# Mutational analysis of a nanobody against a bacterial SAM-dependent methyltransferase

The target was a bacterial SAM-dependent methyltransferase: MTRKPVSAGKSSFDLIDFTVFVNALDLSGPIVLLDMACGAGSYAIEIARQLRESGRVVALDLWEAGIDKLRLRAGSLGLDNIEAAVCDVSRKMPLDDGSVDICLMATVLHDLVEDGTDRETLEEMVRVLKPAGRLAVVEFKKMPGPPGPPEKVRLSAEELNGLLEPFGFVSRNTVALGTATYLSIFQRGQGQQPHLRP

The starting nanobody, numbered sequentially along its chain, was: QVQLVESGGGSAQPGGSLRLSCAVSGSTRNIFSAGWFRQAPGKQRELVARIGRFLLIGNYADSVKGRFTISRDNGWNTVYLQSNSLKPEDSAVYYCNVVKRDSGDGGRYSYWGQGTQVTVSS

All structures and mutational effects were computed, not measured experimentally.

## G52N, L56F and G106L

The binder was changed by G52N and L56F in CDR2 and G106L in CDR3. L56 had packed against target P94, L95 and D96, sharing a backbone hydrogen bond with P94, while G52 and G106 grazed target E83 and E53, respectively. What followed for predicted binding was severe impairment. No reliable pose emerged to identify the cause, and the starting design remained the baseline.

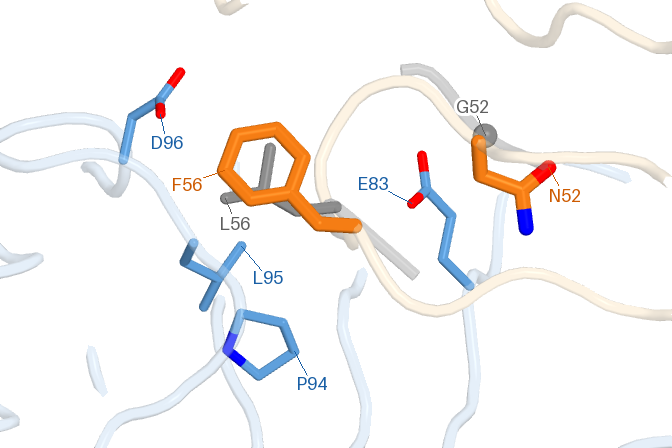
L56F and G52N near target E83 and P94–D96, with old side chains gray, new ones orange and target residues blue. In every panel, a dashed line is a polar contact in that particular model; the text counts only contacts that most of the models share.

## R108G and S110D

In CDR3, R108 had formed a salt bridge with target D80, whereas S110 had no stable contact. In the R108G/S110D mutant, the modelled hold on the target was stronger, and it became the baseline. G108 only brushed D80 and D110 made no lasting contact, so the contacts did not explain the gain.

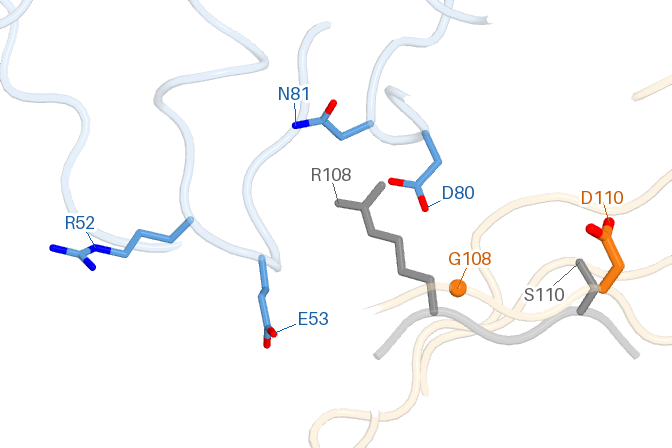
R108G and S110D with target R52, E53, D80 and N81.

## F54P, L55I and L56I

In CDR2, F54 had contacted target V32, R56, V58 and E83; L55, target V58, E83–A85 and L95; and L56, target P94–D96. Due to F54P, L55I and L56I, the predicted interaction was badly undermined, and the mutant was discarded. It had no credible pose. Proline may have disturbed the backbone hydrogen bonds from positions 54 and 55 to target E83, although its effect was not isolated.

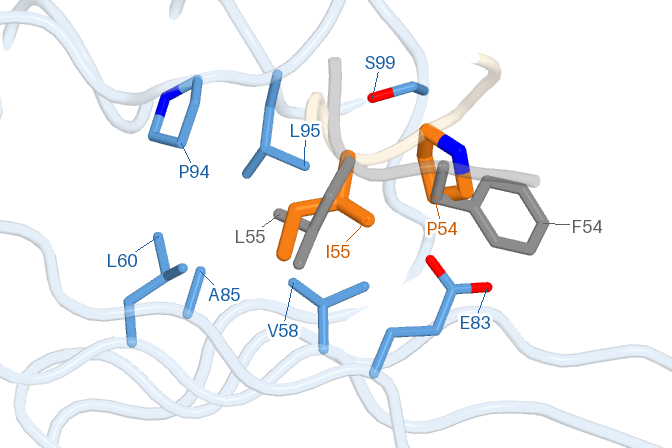
L55I and F54P near target V58, E83, A85 and L95.

## R53K, L55G and N59R

In CDR2, the R53 backbone had hydrogen-bonded to target E83, L55 lay against target V58 and L95, and N59 touched target R71. The binder bearing R53K, L55G and N59R greatly underperformed the baseline in prediction and was dropped. It could not be placed reliably, plausibly because glycine removed the leucine's packing, though all three mutations could have contributed.

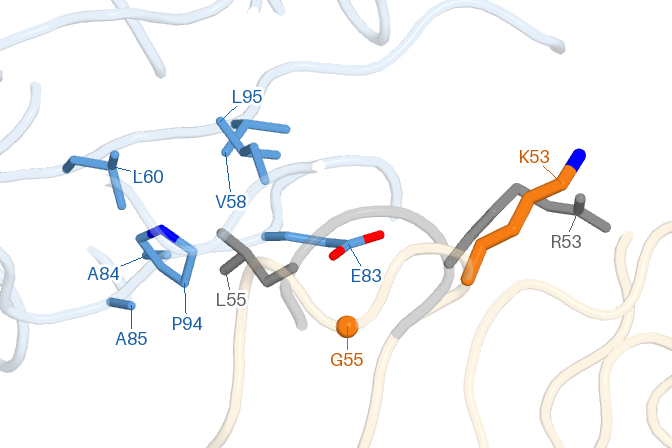
L55G and R53K overlaid on the baseline pose, near target V58, E83 and L95.

## F54W

Binder F54 had rested on target strand residues V32, R56, V58 and E83. With F54W swapped in, the nanobody ended up a far weaker predicted binder, and phenylalanine was retained. No dependable pose was found, suggesting that the indole was too large for this site.

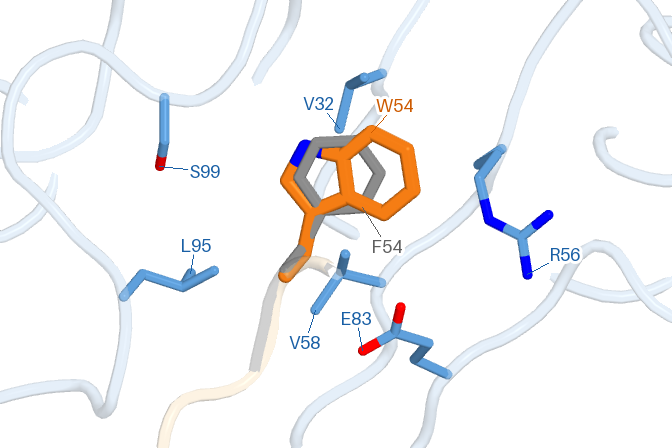
F54W with target V32, R56, V58 and E83.

## F54L

F54L replaced the same ring, beside target V32 and V58, with a smaller aliphatic group. When the binder carried it, predicted affinity rose, giving a new baseline. L54 kept the same packing partners and the backbone bond to target E83, so leucine probably fitted the site more comfortably.

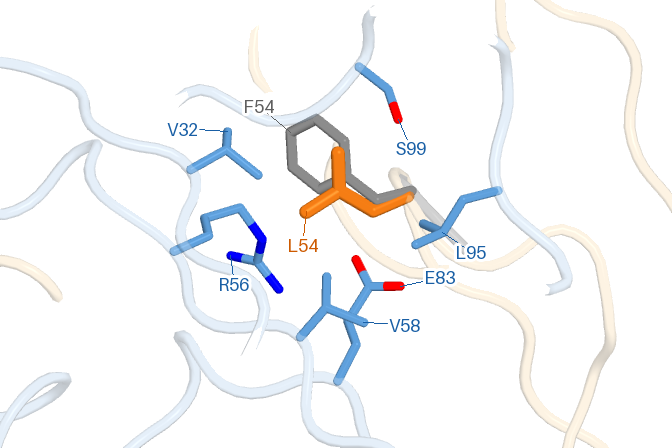
F54L among target V32, R56, V58 and E83.

## L54F, D105T and G107L

The binder was changed by the reversion L54F, beside target V32 and V58, and by D105T and G107L in CDR3. D105 had lacked a stable partner, and G107 skimmed target D80. Predicted binding was impaired, so the baseline stood. The contacts were essentially unchanged, but the preceding mutant implicated the return of phenylalanine.

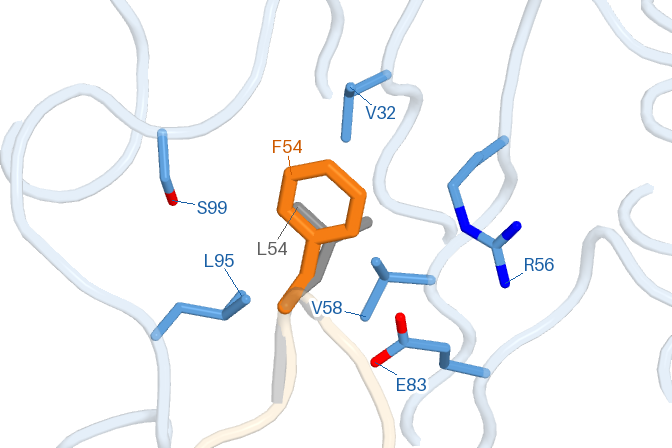
L54F beside target V32, R56, V58 and E83.

## L55N, N59Q and G106H

Binder L55 had packed against target V58, E83, A84 and L95, and N59 against target R71, while G106 had no steady partner. In the L55N/N59Q/G106H mutant, the computed hold was much weaker, and it was rejected. No convincing pose remained, perhaps because a polar amide suited the leucine's largely nonpolar site poorly.

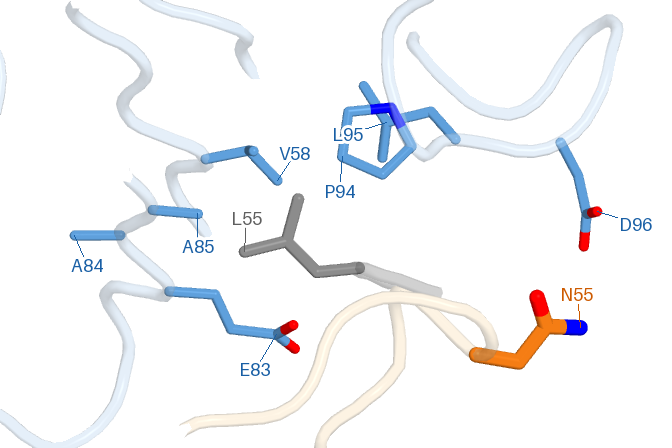
L55N overlaid on the baseline pose, near target V58, A84 and L95.

## G52D, R53N and L56Y

Binder G52 had grazed target E83, R53 had bonded to it through the backbone, and L56 had covered target P94–D96. Due to G52D, R53N and L56Y, the modelled interaction was severely undermined, and none was kept. The pose was uncertain; repulsion between D52 and target E83 or crowding by tyrosine were possible causes.

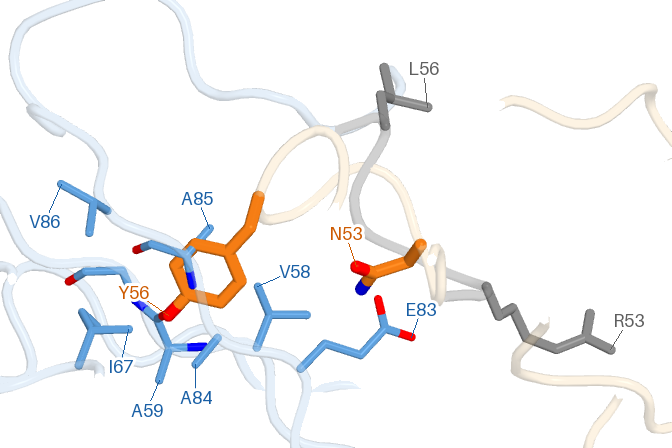
L56Y and R53N overlaid on the baseline pose, near target V58–L60 and E83–V86.

## G52P, D102S and G108L

Binder G52 had scarcely reached target E83. In CDR3, D102 had no persistent contact, and the G108 backbone hydrogen-bonded to target D80. The binder bearing G52P, D102S and G108L outperformed the baseline in prediction and replaced it.

P52 now packed against target E83, while L108 only brushed target D80. Framework R72 gained a salt bridge with target D96, which binder N74 also touched. Binder N59 and K65 lost target R71 and E64, respectively, and binder R101 no longer lay near the like-charged target R56. Proline may have stiffened CDR2 favorably, but no single mutation could be credited.

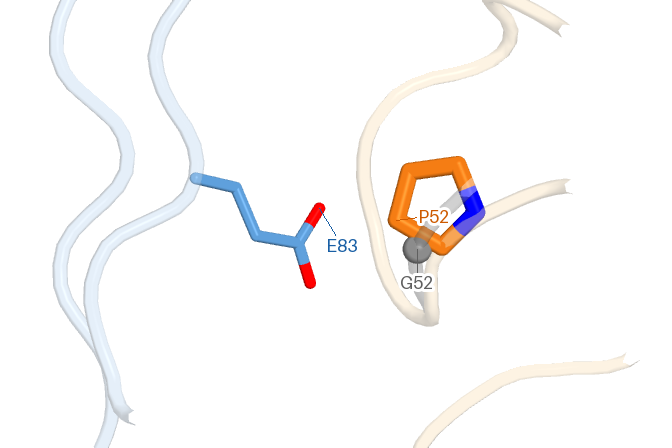
G52P beside target E83.

## I31S

In CDR1, I31 had made only glancing contact with target R56. With I31S swapped in, the nanobody ended up a weaker predicted binder, so isoleucine stayed. S31 had no steady contact. So small a loss hardly explained the result, and isoleucine may instead have supported the loop's shape.

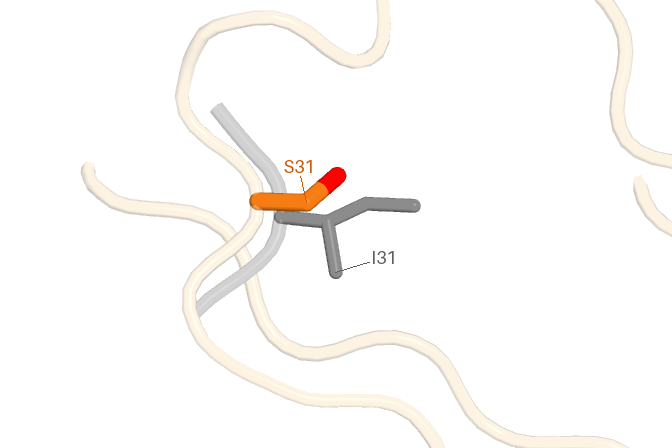
I31S on the binder, with no target residue close enough to draw.

## L55T, L56N and I57P

Binder L55, L56 and I57 had formed a hydrophobic run reaching from target V58 and A84 to the target's P94–D96 loop. When the binder carried L55T, L56N and I57P, expected affinity fell sharply, and the baseline was kept. No trustworthy pose resulted, possibly reflecting both lost nonpolar surface and a distorted backbone.

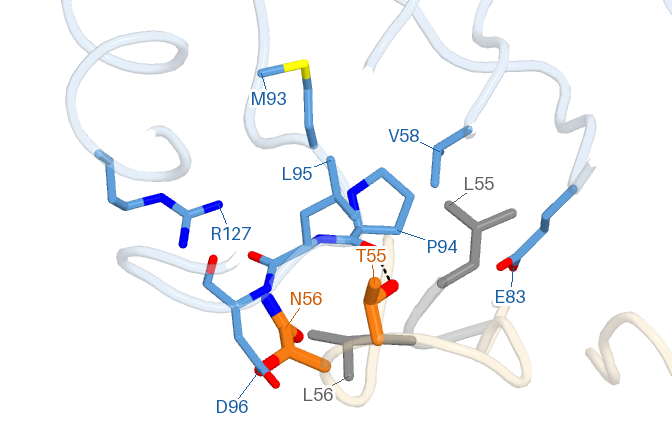
L55T and L56N with target V58, E83 and P94–D96.

## L55N

The binder was changed by L55N alone, where leucine had touched target V58, E83, A84 and L95. What followed was a large impairment of predicted binding, and the mutation was rejected. The pose was unresolved. Since asparagine resembles leucine in size, lost hydrophobicity was the likely cause, and it could also have accounted for the earlier L55N triple mutant.

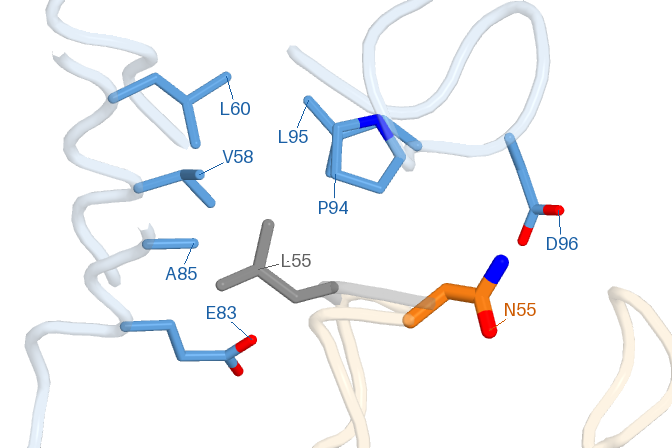
L55N overlaid on the baseline pose, beside target V58, E83 and L95.

## L55F

L55F put an aromatic ring where leucine had met target V58, A84 and L95. In this mutant, the predicted hold was far weaker, and leucine was retained. No reliable pose was obtained, suggesting that the site demanded a particular size and shape as well as hydrophobicity.

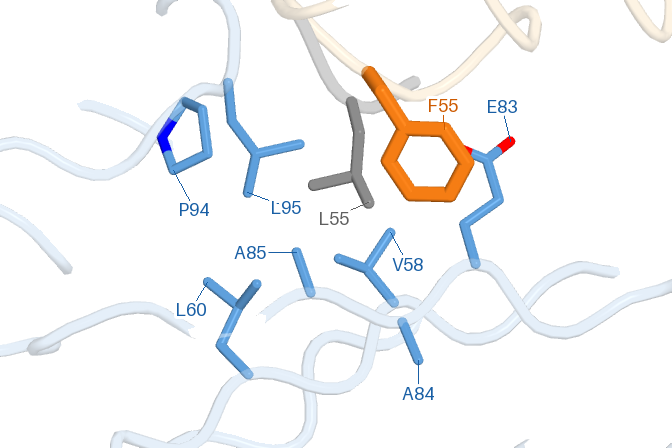
L55F overlaid on the baseline pose, near target V58, A84 and L95.

## F32I

In CDR1, F32 had leaned on target D80. Under F32I, the computed interaction was essentially undisturbed, and the baseline stayed. I32 packed against target R56 instead, and binder L108 against target D80, while binder N74 lost target D96 and binder R101 approached the like-charged R56. These shifts may have cancelled out.

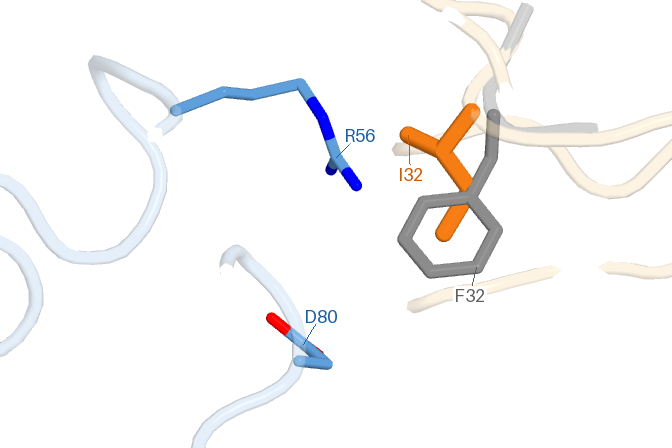
F32I with target R56 and D80.

## F32E and L55F

Binder F32 had contacted target D80, and L55 the patch around target V58 and L95. The binder bearing F32E and L55F fell far below the baseline in prediction and was discarded. It lacked a credible pose. L55F alone had done likewise, so any repulsion between E32 and target D80 could not be judged.

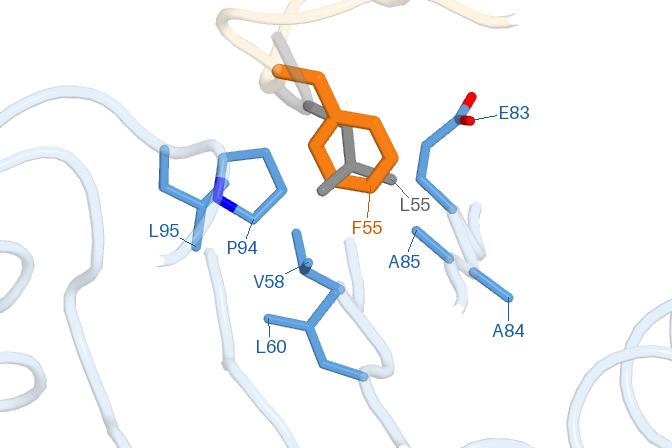
L55F among target V58, E83, A84 and L95.

## L56I

Binder L56 had lain against target P94–D96, bonded backbone to backbone with P94. With L56I swapped in, the nanobody was predicted to bind much like the baseline, which was retained. I56 preserved all these contacts, so this loop apparently accepted either isomer.

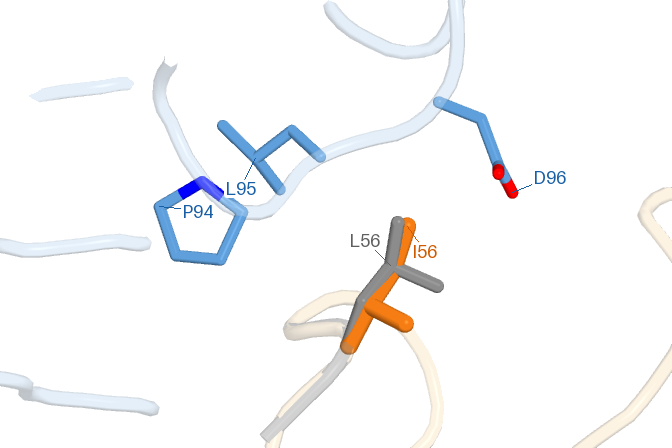
L56I against target P94, L95 and D96.

## L55K

L55K introduced a positive charge where leucine had contacted target V58, E83, A84 and L95. When the binder carried it, predicted affinity fell steeply, and it was not adopted. No dependable pose emerged. The cost of burying a charge probably outweighed any attraction to target E83.

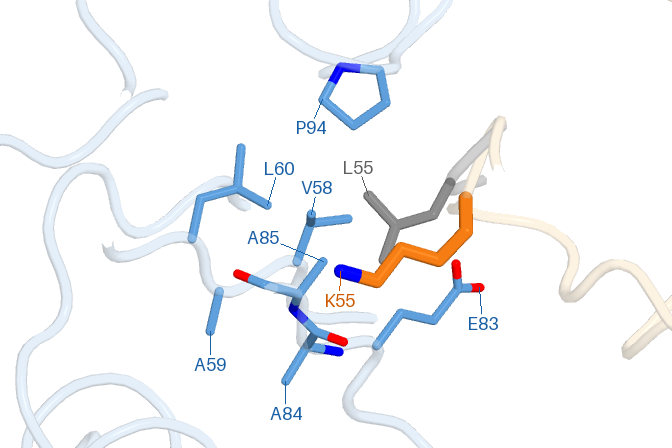
L55K overlaid on the baseline pose, near target V58, E83 and A84.

## The final design and the target's preferences

The best design carried G52P, F54L, D102S, R108L (by way of glycine) and S110D, and its sequence was: QVQLVESGGGSAQPGGSLRLSCAVSGSTRNIFSAGWFRQAPGKQRELVARIPRLLLIGNYADSVKGRFTISRDNGWNTVYLQSNSLKPEDSAVYYCNVVKRSSGDGGLYDYWGQGTQVTVSS

Its interface was modelled with confidence, and its predicted binding far surpassed that of the starting nanobody.

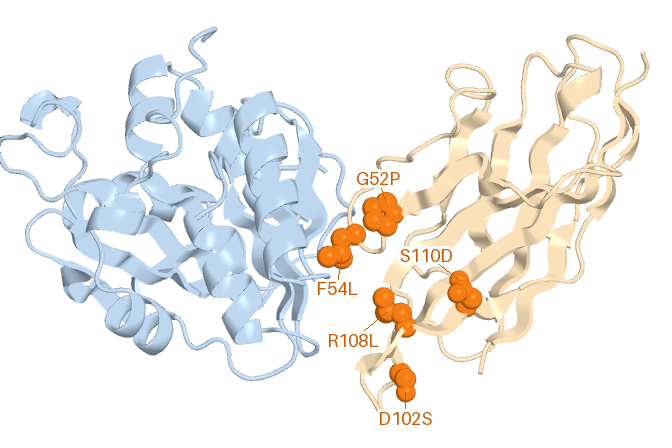
The final complex, with the target pale blue, the binder pale orange and side chains differing from the start as orange spheres.

The predictions favored an interface carried by CDR2, with the backbone of binder residues 53–55 hydrogen-bonded to target E83 and that of residue 56 to target P94. Against target V32 and V58, position 54 did best with leucine, less well with phenylalanine and poorly with tryptophan. Position 55 favored leucine against target V58, A84 and L95, as asparagine, phenylalanine and lysine were each severely damaging alone. Position 56 accepted leucine or isoleucine along the target's P94–D96 loop, with I57 also resting on P94.

Around this core, binder P52 met target E83, R72 and N74 met target D96, and F32 and R101 met target D80. The periphery was more permissive, tolerating isoleucine at 32 and loss of the R108 salt bridge, although position 31 preferred isoleucine to serine. Overall, the predictions favored medium-sized aliphatic side chains at 54–56 on an intact hydrogen-bonding backbone, and disfavored added bulk, polarity or charge there, most clearly at position 55.